Residue replacements in a minibinder designed against an Actinomycetes cysteine methyltransferase

Target sequence (cysteine methyltransferase, possibly a single domain): MDEDYVEAVLALVEQVPPGRVTTYGAIARLVGTAGPRQVGQVMALHGDAVPWWRVVHADGRPATCHDGTALKHLRAEGVPLTASGRVDVTPAR

Starting sequence of the 67-residue binder: SREQREELERLIALAEEIARERPSRAFDATSKYYIGQIRGAKPKKRAILLARFRRFLEREYAIALAQ

Computed backbone of the complex, before any changes:
Amino acid sequence: MDEDYVEAVLALVEQVPPGRVTTYGAIARLVGTAGPRQVGQVMALHGDAVPWWRVVHADGRPATCHDGTALKHLRAEGVPLTASGRVDVTPAR
Amino acid sequence: SREQREELERLIALAEEIARERPSRAFDATSKYYIGQIRGAKPKKRAILLARFRRFLEREYAIALAQ
């Protein structure tokens, strides 16, 4: 995987504000060179240095990487969650 | 290294200042994450993490000043 692509993904994720979320698709569209699946690979392999838990699936499911700990981090930040553990991803931007 | 520990101490002090100006559960949780990652990292990864934590704090500091 190209190092410039990895850094482009991580740089975008590190800018997601505390208490906010984005989706794999949104990151992929901003980078413009691959799809959400490759964003997911970057997050699983290299994401521990950024607030990776803020990247969720289009349907609001938390990330499953990093031993499934995304829900814990989302709760610690006070991100609203549905009863099923999903984040409301209705676009704010 | 000694320089990295000193940088972390400066960043922790900055995080505390931001938290005093604008208390935020989400900001505190984020700062704790970065601090933990920095303390657990080897020197090369720690340098990367320090730079990321610094950028995060600088963004948050600018928001705090703007009210």
């Amino acid at each position: 995987m190209d190092e410039d692509y990895v850094e482009a993904v991580l740089a975008l994720v590190e800018q997601v504000p505390p208490g906010r979320v984005t989706t794999y698709g949104a990151i992929a569209r901003l980078v413009g060179t691959a799809g959400p699946r490759q964003v997911g690979q970057v997050m699983a392999l290299h994401g521990d240095a950024v607030p990776w838990w803020r990247v969720v699936h289009a349907d609001g499911r938390p990330a499953t990487c990093h031993d499934g700990t995304a829900l814990k981090h989302l709760r610690a930040e006070g991100v609203p969650l549905t009863a099923s553990g999903r984040v409301d991803v209705t676009p704010a931007r | 290294s000694r320089e990295q520990r000193e940088e972390l101490e400066r960043l922790i002090a900055l995080a505390e200042e931001i938290a005093r100006e604008r208390p935020s559960r989400a900001f505190d949780a984020t700062s704790k994450y970065y601090i933990g990652q920095i303390r657990g990292a080897k020197p090369k990864k720690r340098a990367i993490l320090l730079a990321r934590f610094r950028r995060f704090l600088e963004r948050e500091y600018a928001i705090a000043l703007a009210q």

The site on the target comprised helical residues, including E7, E14, W52 to R54 and R75 to E77, and loops around P18 and D48 to P51. The binder faced it with helices 2 and 3. All structures and binding outcomes were computed, and none was measured. Each trial altered the best binder so far, termed the parent sequence.

Trial 1 made the replacement Y to I at position 33, in helix 2. The tyrosine had hydrogen bonded to target W52 and the D48 backbone while resting against W53 and H73. The variant was predicted to bind far more weakly than the parent sequence. It could not be placed reliably on the target, perhaps because a short, branched side chain could not fill the space of an aromatic ring.

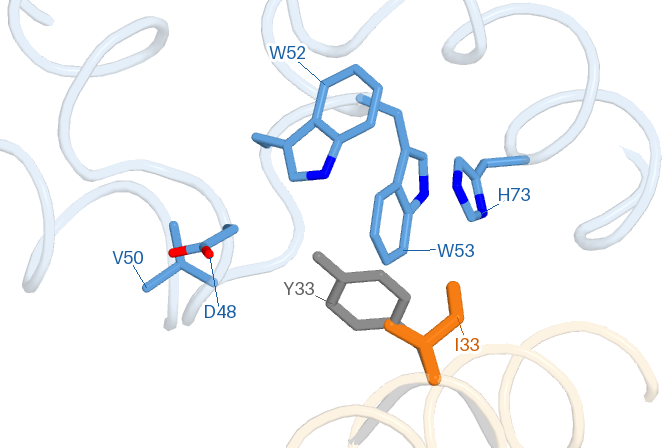
Y (gray) to I (orange) at position 33, overlaid on the parent pose, with target D48, W52, W53 and H73 in blue. Here and below, any dashes link polar atoms that lie close in one sampled model; the text counts only contacts that most of the models share.

Trial 2 changed R to Y at position 52, in helix 3. The arginine had formed salt bridges with target E7 and E14 and lain against A49 and V50. Predicted engagement of the target was greatly reduced. No dependable binding arrangement emerged, and the neutral ring probably could not stand in for a positive group beside the glutamates.

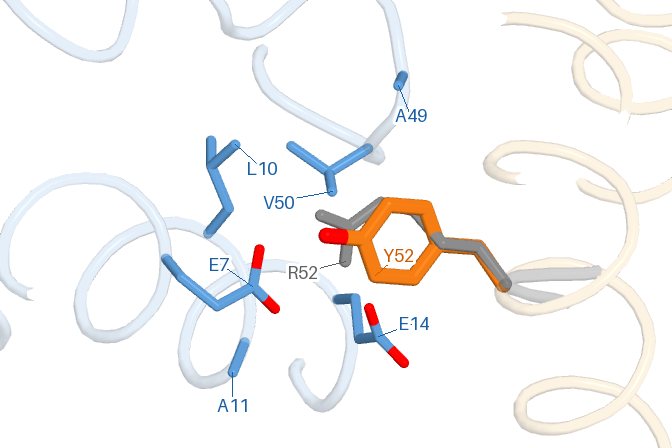
R to Y at position 52, overlaid on the parent pose, with target E7, E14, A49 and V50.

Trial 3 changed R to Y at position 55, a helix 3 residue that had formed a salt bridge with target E14. Following this replacement, the binder was expected to bind much more weakly. It adopted a different pose, in which the tyrosine made no consistent contact, suggesting that the charge pair had helped to orient the binder.

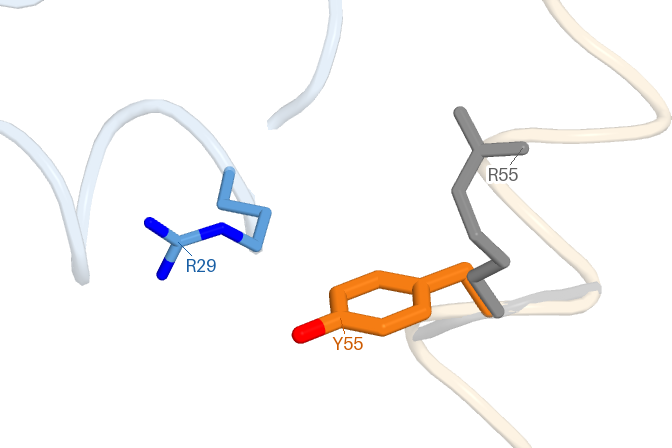
R to Y at position 55, with the parent binder overlaid on the variant's pose and target R29 drawn.

Trial 4 changed F to Y at position 27, where the helix 2 phenylalanine had only grazed target P18. With this replacement, modelled binding improved, and the variant became the parent sequence. The tyrosine met P18 just as lightly, so the contacts did not explain the gain.

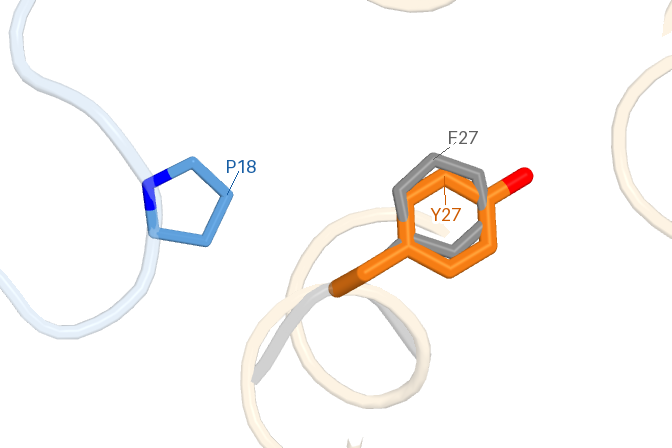
F to Y at position 27, beside target P18.

Trial 5 changed R to H at position 52, replacing the arginine that paired with target E7 and E14. The variant was predicted to be a much weaker binder. Its placement was uncertain. Histidine is shorter than arginine and mostly uncharged at neutral pH, which likely made it a poor partner for these glutamates.

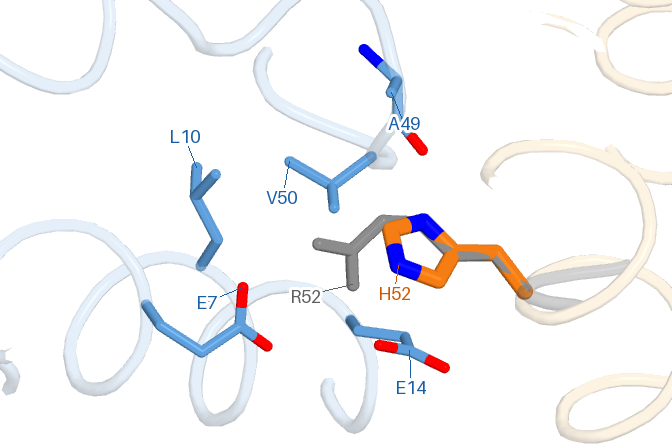
R to H at position 52, overlaid on the parent pose, with target E7, E14, A49 and V50.

Trial 6 combined Y to W at position 33 with F to M at position 56. The tyrosine had hydrogen bonded to target D48 and W52, and the phenylalanine, in helix 3, had rested on target P18. Computed engagement improved, and both replacements were carried forward. Binder W33 lacked the tyrosine's hydrogen bonds but lay against target A49, V50, W52 and W53, while binder M56 only brushed P18. Binder T30 also gained contact with P18, and binder R52 lost contact with target A49. The broad indole ring may have suited this largely nonpolar patch, although neither replacement was tested alone.

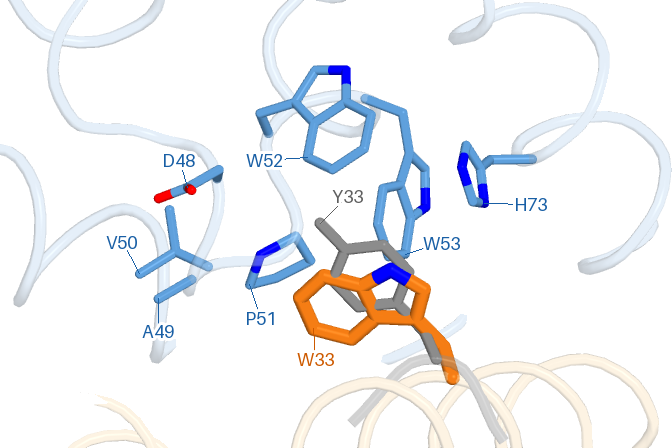
Y to W at position 33, with target D48 to W53 and H73.

Trial 7 changed K to Y at position 45, in helix 3, where the lysine had formed a salt bridge with target D48. Following this replacement, the binder was expected to bind far more weakly. No reliable pose was obtained, consistent with a need for positive charge opposite this loop aspartate.

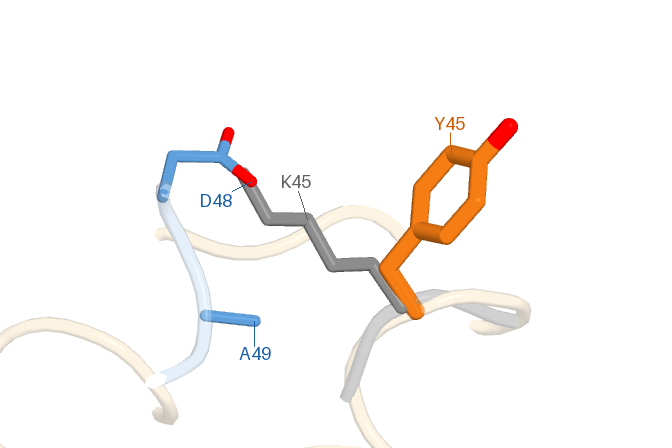
K to Y at position 45, overlaid on the parent pose, with target D48 and A49.

Trial 8 changed E to I at position 21, a helix 1 residue with no persistent target contact. When isoleucine was introduced, predicted binding improved, and the variant became the parent sequence. The new residue likewise made no persistent contact. An indirect effect on the binder's own fold was possible, but the interface offered no explanation.

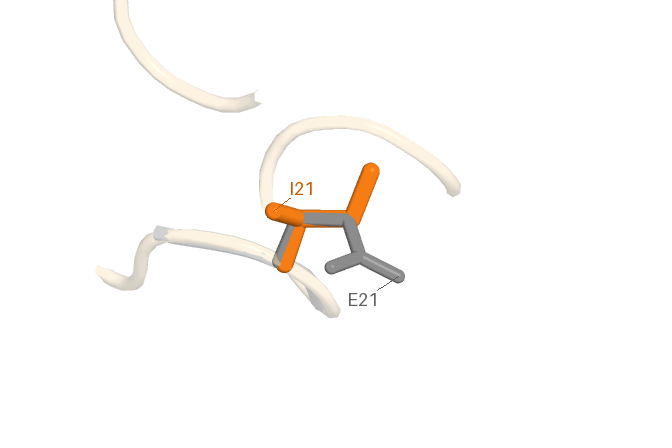
E to I at position 21, with no target residue near enough to draw.

Trial 9 combined R to P at position 25 with I to E at position 63. The arginine, in helix 2, had hydrogen bonded to the backbone of target R75 and A76 and lain along E77 and G78. The isoleucine, in helix 3, had made no lasting target contact. The variant was predicted to bind more weakly than the parent sequence. Binder P25 only grazed target A76, and binder A29 lost contact with target E77. Target P18 gained closer contact with binder Y27 but lost that with binder E60. Removal of the arginine's hydrogen bonds, which proline cannot donate, was a plausible cause, though the replacements were not separated.

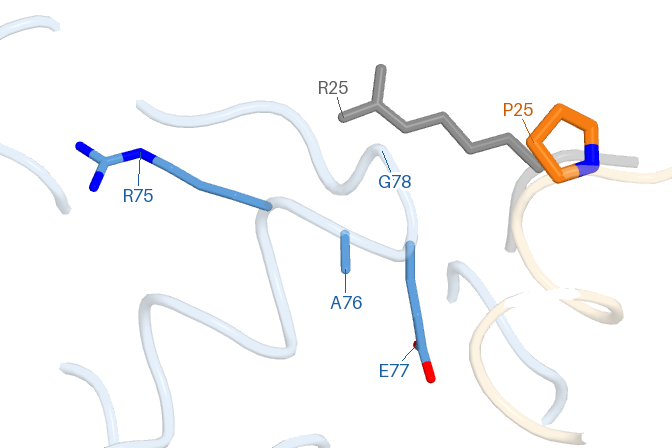
R to P at position 25, with target R75 to G78.

Trial 10 changed Y to F at position 27, restoring the starting residue where the tyrosine lightly touched target P18. Predicted engagement was comparable to that of the parent sequence, which was retained with Y27. The phenylalanine made the same marginal contact. The advantage of the hydroxyl in trial 4 was therefore not evident in this later background.

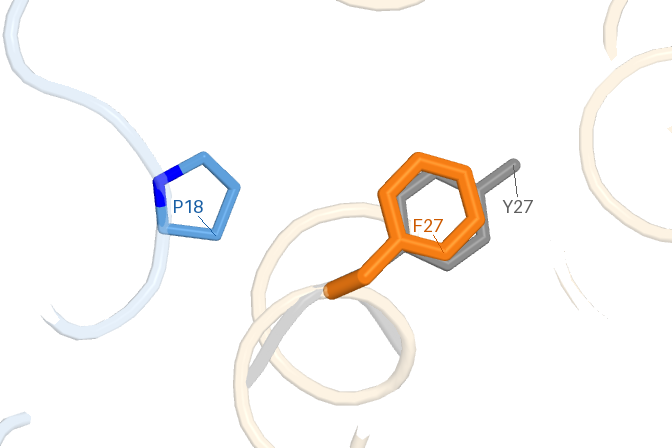
Y to F at position 27, beside target P18.

Trial 11 combined R to A at position 25 with E to M at position 60. The arginine had bonded to the backbone of target R75 and A76, and the helix 3 glutamate had rested against target P18. Following these replacements, the binder was expected to bind much more weakly. Binder A25 scarcely reached target A76, and M60 made no consistent contact. As in trial 9, binder A29 lost target E77 and binder Y27 settled against P18. Both trials suggested a role for R25, but both also lost the contact at position 60, so the cause was not isolated.

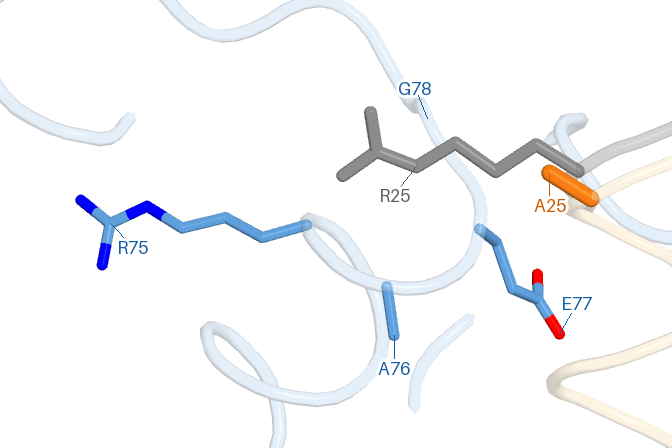
R to A at position 25, with target R75 to G78.

Trial 12 changed K to F at position 45, replacing the partner of target D48. With phenylalanine in place, modelled binding declined sharply. The binder had no well-defined position on the target. Rings with and without a hydroxyl had thus fared alike, pointing to loss of the flexible, charged lysine as the likely cause.

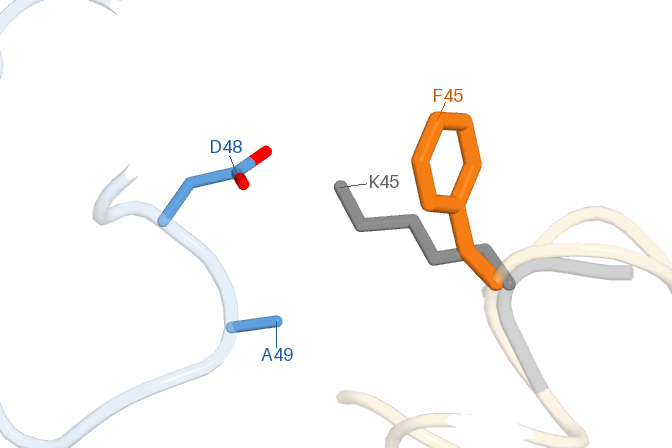
K to F at position 45, overlaid on the parent pose, with target D48 and A49.

Trial 13 changed R to M at position 52. In this parent sequence, the arginine lay against target E14 and V50 and formed a salt bridge with E14. The variant was predicted to bind far more weakly, and its pose was uncertain. Methionine offers a long, flexible chain without charge, so nonpolar contact alone appeared insufficient here.

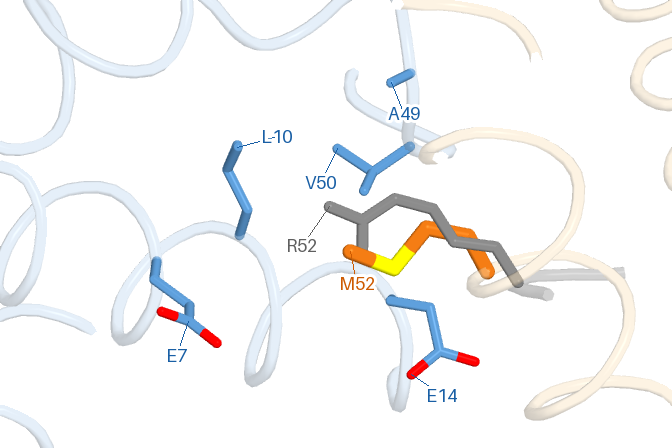
R to M at position 52, with target E7, E14, A49 and V50.

Trial 14 changed Y to W at position 27, where the tyrosine skimmed target P18. Computed engagement was greatly reduced. The tryptophan still only skimmed P18, while binder R25 lost contact with target E77. The larger ring may have disturbed this part of helix 2 in a way that phenylalanine and tyrosine did not, although the contacts changed little for so large an effect.

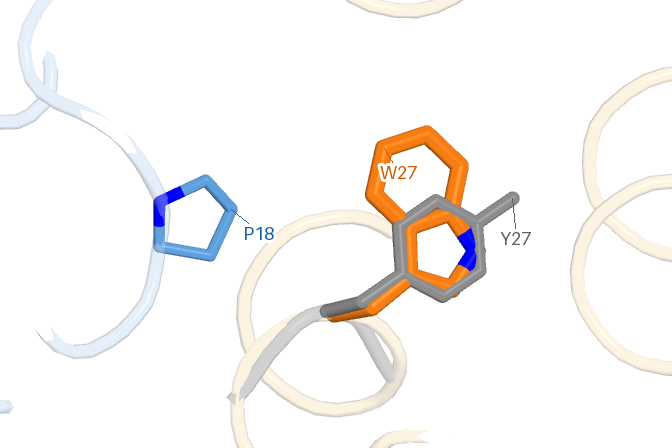
Y to W at position 27, beside target P18.

Trial 15 changed T to I at position 30, in helix 2. The threonine had hydrogen bonded to target R54 and E77 and touched P18. Following this replacement, the binder was expected to bind much more weakly. No trustworthy pose resulted. Isoleucine is branched like threonine but is larger and has no hydroxyl, so it probably crowded these charged residues without bonding to them.

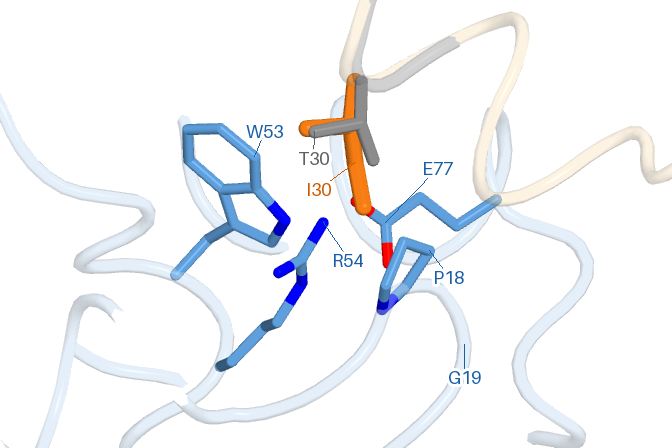
T to I at position 30, overlaid on the parent pose, with target P18, R54 and E77.

Trial 16 combined W to V at position 33 with R to K at position 52. The tryptophan had covered target A49, V50 and W53, and the arginine had paired with target E14 and touched V50. When both were introduced, predicted binding fell steeply, and the binder could not be placed with confidence. Valine likely left the nonpolar patch poorly covered, while lysine kept the charge but not the reach or shape of arginine. Either replacement, or both, could have been responsible.

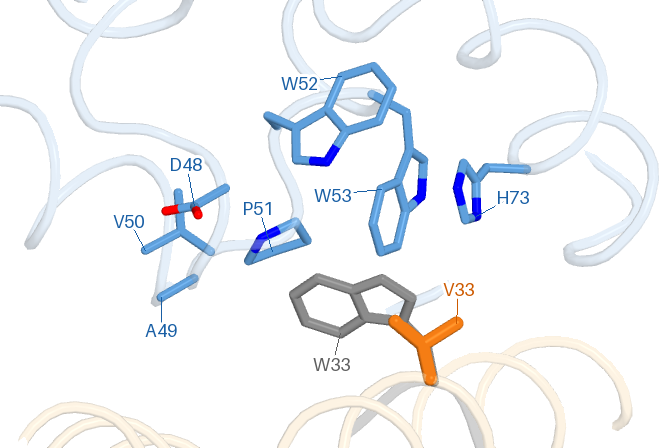
W to V at position 33, overlaid on the parent pose, with target D48 to W53 and H73.

Trial 17 changed R to I at position 55, where the arginine formed a salt bridge with target E14. The variant was predicted to bind far more weakly than the parent sequence, and no reliable arrangement was found. As with tyrosine in trial 3, an uncharged side chain presumably could not replace the charge pair.

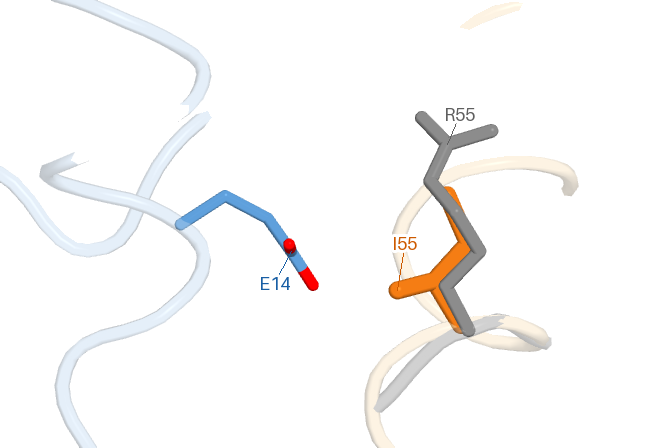
R to I at position 55, beside target E14.

The best design overall was the parent sequence established in trial 8. It carried E to I at position 21, F to Y at position 27, Y to W at position 33 and F to M at position 56. Its interface was modelled with confidence, and its predicted binding was far better than that of the starting design.

Final binder sequence: SREQREELERLIALAEEIARIRPSRAYDATSKWYIGQIRGAKPKKRAILLARFRRMLEREYAIALAQ

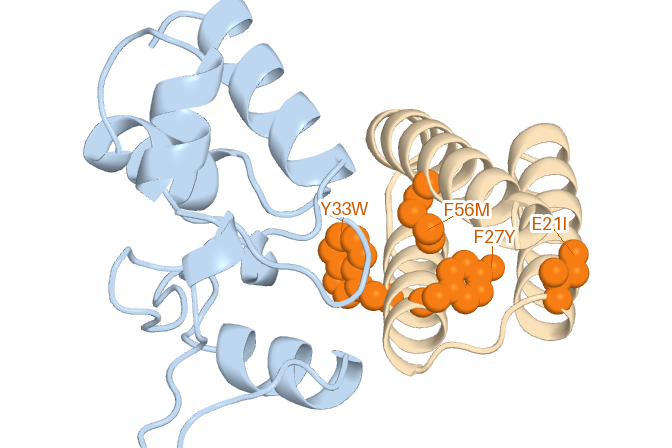
The final complex, with the target in pale blue, the binder in pale orange and side chains differing from the start as orange spheres.

Taken together, the predictions favored positive side chains along binder helix 3, with K45 opposite target D48 and with R52 and R55 opposite target E14. Every aromatic or nonpolar replacement at these positions was strongly disfavored. On helix 2, they favored a small hydrogen-bonding threonine at position 30, facing target R54 and E77, and a large aromatic residue at position 33, beside target W53. Tryptophan there, introduced together with M56, ranked best. They also favored keeping binder R25 against the backbone of target R75 and A76, and binder E60 against target P18, although this rested on paired replacements. Binder A26, A29, Q37, L49 and R59 contacted the target but were never varied, and I21 was favored without a consistent contact. The changes to avoid, according to the predictions, were loss of positive charge at positions 45, 52 and 55, isoleucine at position 30, short branched side chains at position 33, and tryptophan at position 27, where either tyrosine or phenylalanine was accommodated.